The starting design was a 78-residue minibinder that laid two helices against its target, a flavodoxin-like fold domain-containing protein from Actinomycetota. All structures and binding outcomes described here were computed, not measured.

Target sequence: MKTLVMQAHPLDESFSTALLQAVRQTLESSGISPTVIRLAQGEEPDLSRANFEHVIAVCPTWWGSPPAILLDWLQRTLAPYVDGNQPASCSPLRLVRRLSVVTSHGSSRLINRLQGEPGRQTWSRVVVPCCHPEVKFEWISLYKIDRSTPEQRATFLDDVSSRFTSGRVPA

Starting binder sequence: SSDEFFDELVKYLAVLYKKHHDPEFNKMVEEFGDELEDVMDDTGDEEELKEVVRKFVDKLKEVYGVDASDFEDILKNL

A model of the two together, with the target as the first chain:
């Protein structure tokens, strides 16, 4: 399965780096060699062949939104297909059958749910329609990140790793 | 189950959350969410969850005069 991993943390941050390493190492252990792109370092994926089948975004969710660098990339990449100027079957993500977002929130799970999950909905309402019609969308988040303990962060890293170990989409 | 329980709580609280915009209400919901999630993530013990919910419902009745009948139904089904 051709896999793209995009890290979009605007600051050099040790937990975001640990997440990226966990995803990459788990995929490689499963015989998958991902294309790894760090948007904050000015890197961009080559989508000219539009052949990625699994896309993994590693990013915080701030103010109910992806960070500005990721939002800019999404708009530049997907606007013609979101606006209806081009059909979704021509999207550079058209072969993506698995879309995974590994993210974090400052707010609790309850508060984020009560506010309508705007970060999750950006992906499900905007990005998912640009993917393969059978795409499975995964939202994987650590909540209350500013108050998280080292144990909670380690548990989250283990959960993230287990999700990509088999290449299976969890229920 | 705990997930079904959490989903039902969110449905009822979303209505209240839209009605009450004051910082004290928001703080009370935040503290409830923290306490509830700590139990769910640790033991998931049904009696601990019920106690956390009951304590929150008592505060809602006392401070806001809220009709808690929906929460009492949720507690019975836990």

The binder's first helix set Phe6, Val10, Leu13 and Tyr17 against a target helix carrying Leu110, Arg113 and Leu114, while binder Asp7 formed a salt bridge with Arg113. Its second helix covered target Leu110 and Ile111 and offered acidic side chains to target Arg109, Lys144 and Arg147. Binder Glu37 also hydrogen-bonded to the target backbone at Arg109 and Leu110.

## Design 1: positions 7 and 17

With p.Asp7Ala + p.Tyr17Phe, the design was a much poorer predicted binder than the start, and could not be placed reliably on the target. Alanine removed the charge that had paired with target Arg113. Phenylalanine kept the ring that had rested on target Leu114 but lacked its hydroxyl. Either loss may have mattered.

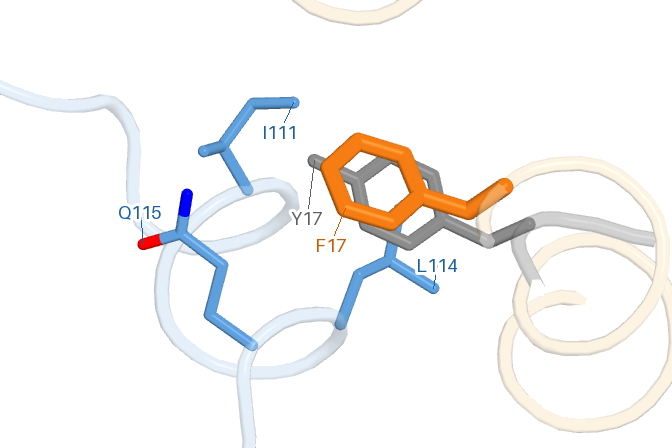
The p.Tyr17Phe substitution near target Ile111, Leu114 and Gln115, with the old side chain gray, the new one orange and target residues blue. In every panel, a dashed line is a polar contact in that particular model; only those that persist from model to model count as bonds in the text.

## Design 2: positions 34 and 37

The pair p.Asp34Glu + p.Glu37Ala gave a far poorer predicted binder than the start, with no dependable binding position. Binder Asp34 had bridged to target Lys144 and Arg147, and glutamate kept that charge on a longer arm. An alanine side chain, however, could not replace Glu37's hydrogen bonds to the target backbone, a plausible cause.

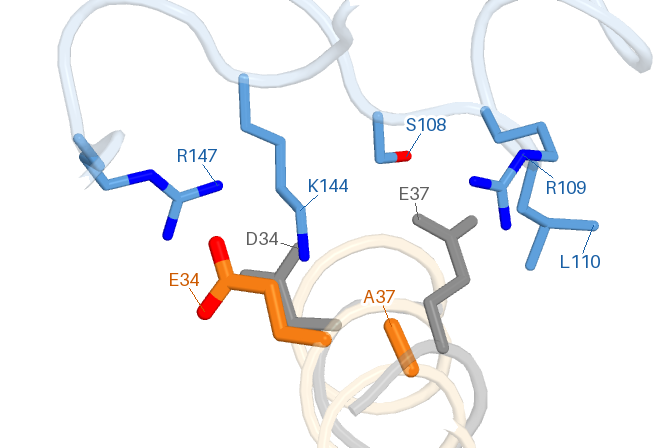
The p.Asp34Glu + p.Glu37Ala variant laid onto the earlier pose, beside target Arg109, Leu110, Lys144 and Arg147.

## Design 3: positions 30 and 41

Introducing p.Glu30Tyr + p.Asp41Leu produced a much better predicted binder, which became the current lead. Tyr30 lay against target Ile111, as the glutamate had, but with a ring better suited to a hydrophobic neighbor. Leu41 traded a salt bridge with target Arg109 for contact with target Leu142 and Gln152. Added nonpolar burial probably helped, although contacts shifted elsewhere too: binder Asp3 engaged target Arg113, while Tyr17 left target Leu114.

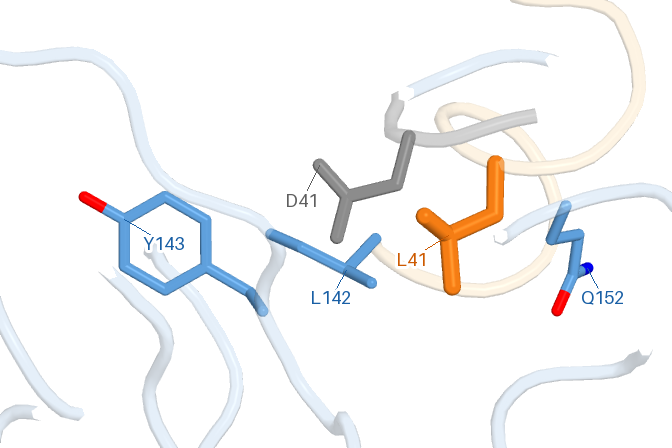
The p.Asp41Leu substitution near target Leu142, Tyr143 and Gln152, with the old binder laid onto the new pose.

## Design 4: positions 30 and 34

Carrying p.Tyr30Thr + p.Asp34Tyr, this design was a far poorer predicted binder than the current lead. The small threonine only grazed target Ile111. Tyr34 touched target Ser108, Lys144 and Arg147, but could not keep aspartate's salt bridge to Arg147. Each change thus removed an interaction, and the extra bulk at position 34 apparently did not compensate.

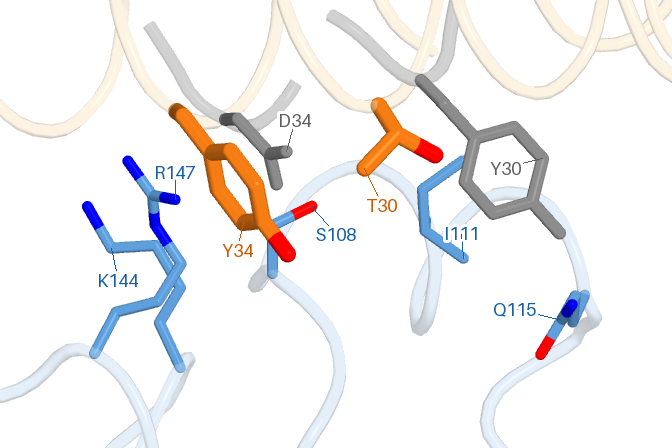
The p.Tyr30Thr + p.Asp34Tyr substitutions with target Ser108, Ile111, Lys144 and Arg147.

## Design 5: positions 6 and 42

The substitutions p.Phe6Lys + p.Asp42Asn made a much poorer predicted binder whose placement was uncertain. Binder Phe6 had nestled against target Arg109, Leu110 and Arg113, so lysine plausibly brought unwelcome positive charge between two arginines. Asparagine also neutralized Asp42, which had hydrogen-bonded to target Gln152.

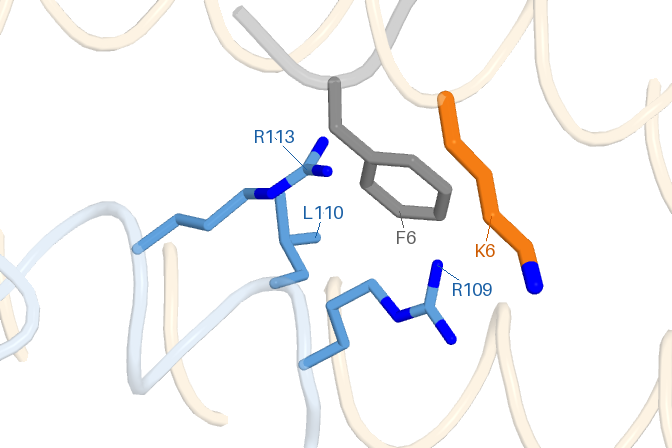
The p.Phe6Lys substitution beside target Arg109, Leu110 and Arg113.

## Design 6: positions 3 and 41

Combining p.Asp3His + p.Leu41Asp yielded a poorer predicted binder. His3 lost the salt bridge and backbone hydrogen bond that Asp3 had made with target Arg113. The restored Asp41 paired with target Lys144 but gave up leucine's contacts with target Leu142 and Gln152. That salt bridge was seemingly not enough to cover the losses.

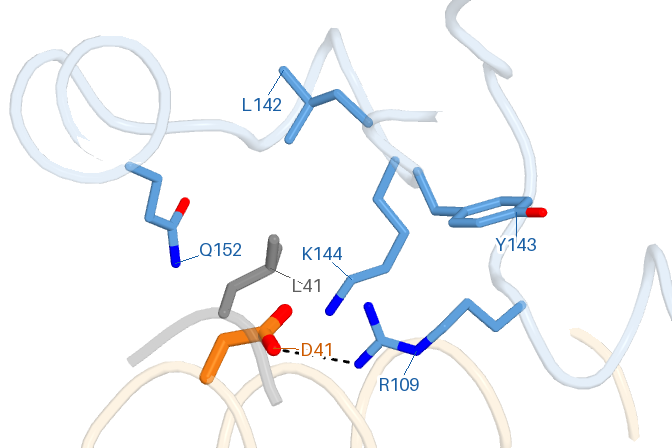
The p.Leu41Asp substitution among target Leu142, Lys144 and Gln152.

## Design 7: positions 34 and 36

With p.Asp34Glu + p.Leu36Ile, the result was a far poorer predicted binder that found no convincing position on the target. Binder Leu36 had only brushed target Leu110, whereas Asp34 had touched target Lys144 and paired with Arg147. A second setback with glutamate suggested that length mattered at position 34, though the branched isoleucine might also have disturbed the helix.

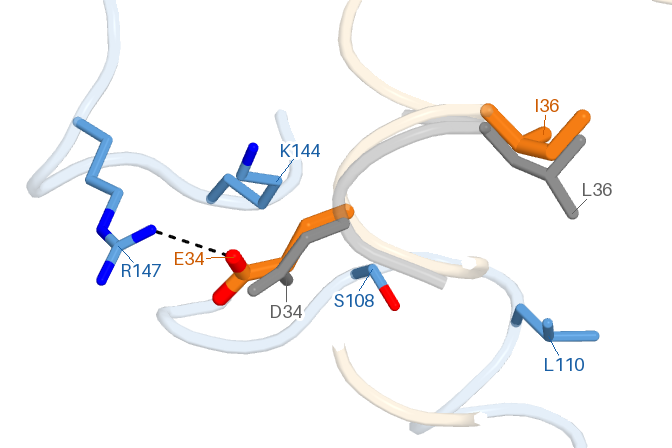
The p.Asp34Glu + p.Leu36Ile substitutions near target Leu110, Lys144 and Arg147.

## Design 8: positions 3 and 37

The pair p.Asp3Tyr + p.Glu37Asp gave a better predicted binder and was carried forward as the current lead. Tyr3 only skimmed target Arg113. Asp37 lost glutamate's salt bridge to target Arg109 and its contact with Tyr143, but kept the hydrogen bond to the Arg109 backbone and sat against target Ser108 and Lys144. The shorter acid may have fitted more snugly. Since Asp3 proved dispensable here, losing Leu41 became the likelier explanation for design 6.

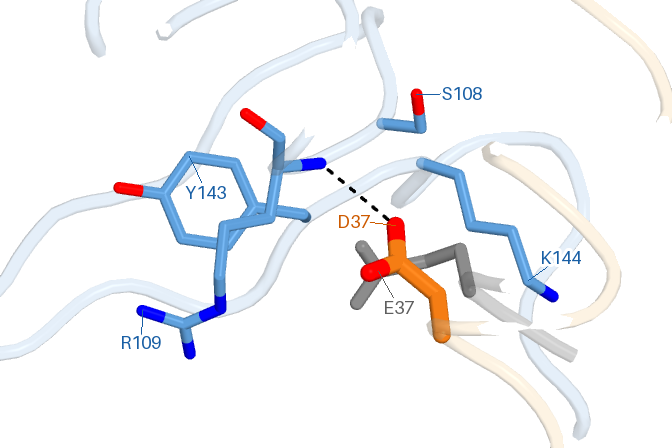
The p.Glu37Asp substitution with target Ser108, Arg109, Tyr143 and Lys144.

## Design 9: positions 34 and 41

Adding p.Asp34Val + p.Leu41Ile made a poorer predicted binder. Val34 touched target Lys144 and Arg147 without a charge to offer, although binder Glu31 picked up a salt bridge to Arg147. Ile41 reached target Gln152 but not Leu142, hinting that shape counted as well as hydrophobicity. Binder Tyr30 also slipped off target Ile111.

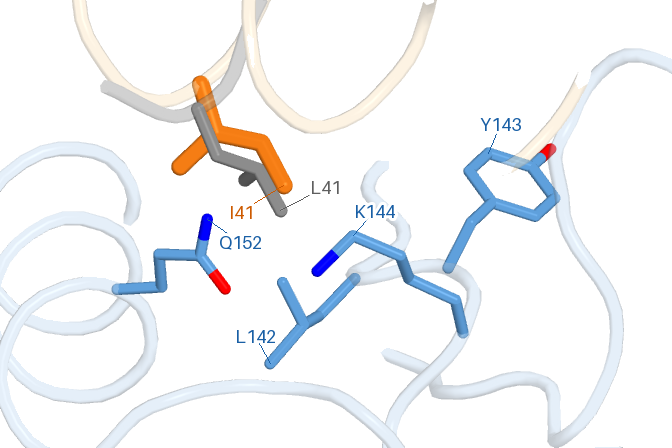
The p.Leu41Ile substitution near target Leu142 and Gln152.

## Design 10: positions 6 and 33

The design with p.Phe6Trp + p.Gly33Gln was a much poorer predicted binder, and its docking was unreliable. Binder Phe6 had rested against target Arg109 and Leu110, while Gly33 lay just within reach of target Ser108 and Leu110. Both replacements were larger, so crowding around Leu110 was a reasonable suspicion.

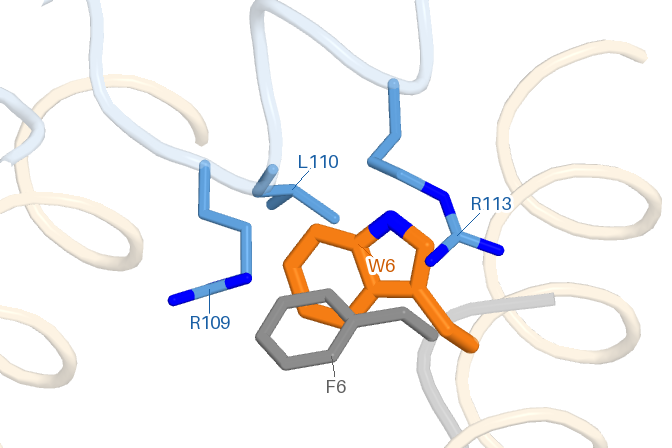
The p.Phe6Trp substitution beside target Arg109, Leu110 and Arg113, with the variant laid onto the earlier pose.

## Design 11: positions 15 and 32

The substitutions p.Val15Pro + p.Phe32Val produced a better predicted binder, which took over as the current lead. Position 15 made no lasting contact with the target before or after, and Val32 had less contact with target Leu110 than phenylalanine did. These contacts did not explain the gain. Proline tends to bend helices, so the effect may have been indirect: binder Tyr17 and Val29 regained target Leu114 and Ile111, respectively, while Val10 left Leu114.

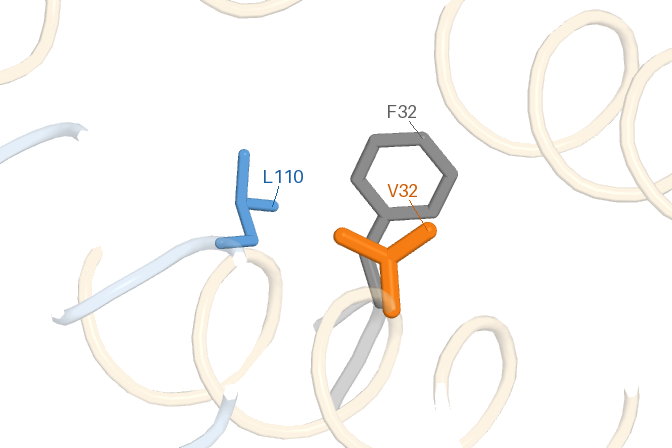
The p.Phe32Val substitution next to target Leu110.

## Design 12: positions 38 and 42

Introducing p.Asp38Val + p.Asp42Asn left a far poorer predicted binder. Both aspartates had hydrogen-bonded to target Gln152, and Asp38 had also paired with target Lys144. Val38 merely grazed Gln152, Asn42 held no consistent contact, and binder Leu41 lost target Leu142. The two acids had probably helped secure this end of the helix.

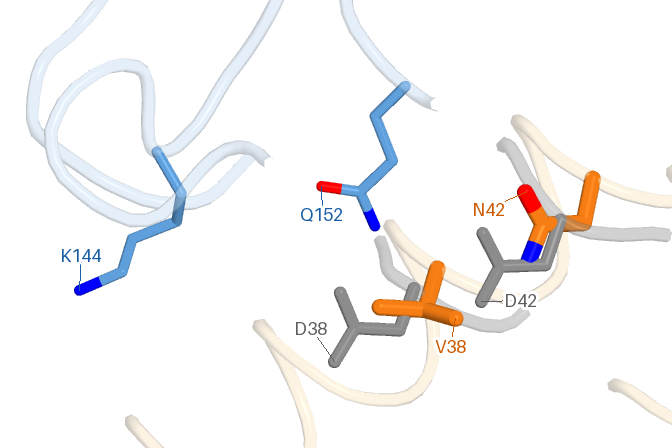
The p.Asp38Val + p.Asp42Asn substitutions near target Lys144 and Gln152.

## Design 13: positions 9 and 37

With p.Leu9Tyr + p.Asp37Phe came a much poorer predicted binder, lacking any trustworthy placement. Tyrosine put a larger, more polar group where binder Leu9 had met target Leu110. Phenylalanine, like alanine earlier, could not supply position 37's hydrogen bond to the target Arg109 backbone, and may have crowded target Ser108 and Lys144.

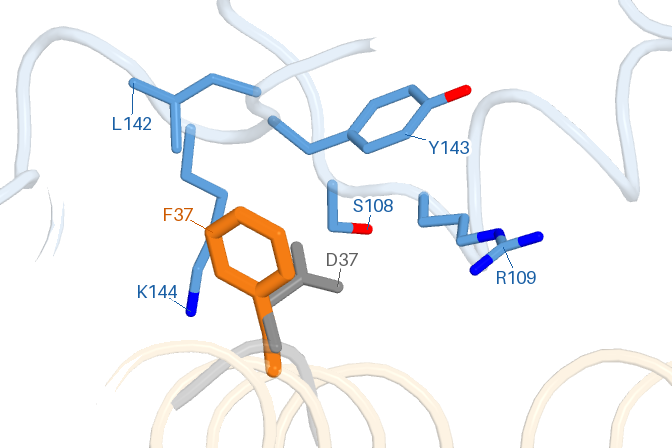
The p.Asp37Phe substitution among target Ser108, Arg109 and Lys144.

## Design 14: positions 9 and 33

The pair p.Leu9Ile + p.Gly33Ala resulted in a far poorer predicted binder. Ala33 pressed more fully against target Leu110 than glycine had, but Ile9 kept only a glancing contact with it. Binder Leu13, Val29 and Met40 lost target Leu110, Ile111 and Arg109, respectively. The added methyl may have acted as a wedge, though isoleucine's different shape could also have loosened the fit.

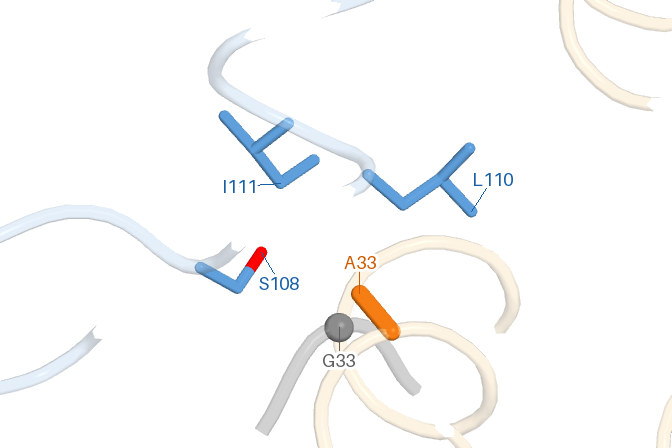
The p.Gly33Ala substitution beside target Ser108, Leu110 and Ile111.

## Design 15: positions 13 and 42

Combining p.Leu13Gln + p.Asp42Met gave a much poorer predicted binder whose position on the target remained doubtful. Binder Leu13 had spanned target Leu110 and Leu114, a greasy site likely ill-suited to glutamine's polar amide. Methionine also removed the carboxylate through which Asp42 had bonded to target Gln152.

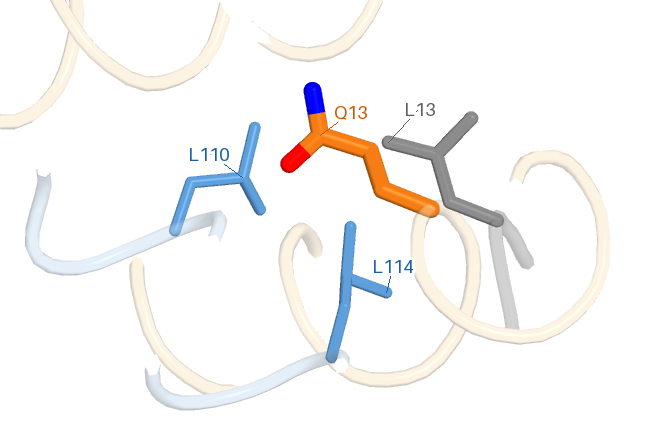
The p.Leu13Gln substitution near target Leu110 and Leu114, with the variant laid onto the earlier pose.

## What the target favored

Design 11 finished as the best overall, a much better predicted binder than the start, with a confidently modelled interface. It carried p.Asp3Tyr + p.Val15Pro + p.Glu30Tyr + p.Phe32Val + p.Glu37Asp + p.Asp41Leu.

Final binder sequence: SSYEFFDELVKYLAPLYKKHHDPEFNKMVYEVGDELDDVMLDTGDEEELKEVVRKFVDKLKEVYGVDASDFEDILKNL

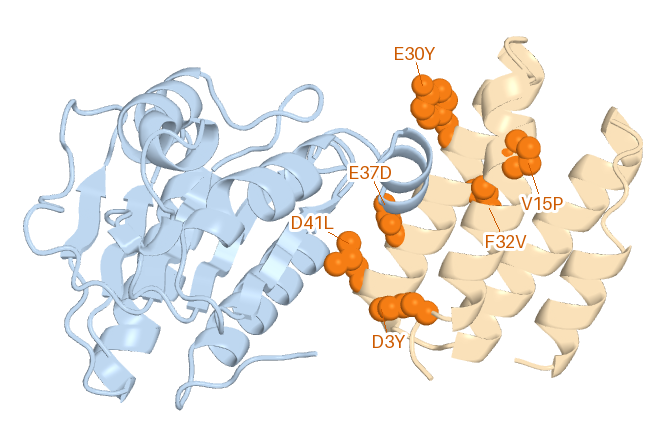
The final complex, with the target pale blue, the binder pale orange and side chains that differ from the start as orange spheres.

Because substitutions came in pairs, the preferences at single positions remain inferences. The predictions favored well-fitted hydrophobic cover for the target helix: binder Phe6, Leu9 and Leu13 around Leu110, Leu13 and Tyr17 on Leu114, and Val29 and Tyr30 on Ile111. Tyr17 also hydrogen-bonded to target Gln115, and Leu41 supplied a separate nonpolar contact at target Leu142.

Around these contacts, the predictions favored short acids on the binder: Asp7 for target Arg113, Asp34 for Arg147, Asp37 for the Arg109 backbone, Asp38 for Lys144, and both Asp38 and Asp42 for Gln152. They argued against neutralizing these acids, lengthening Asp34, enlarging Gly33, or placing charged, polar or bulkier side chains against target Leu110.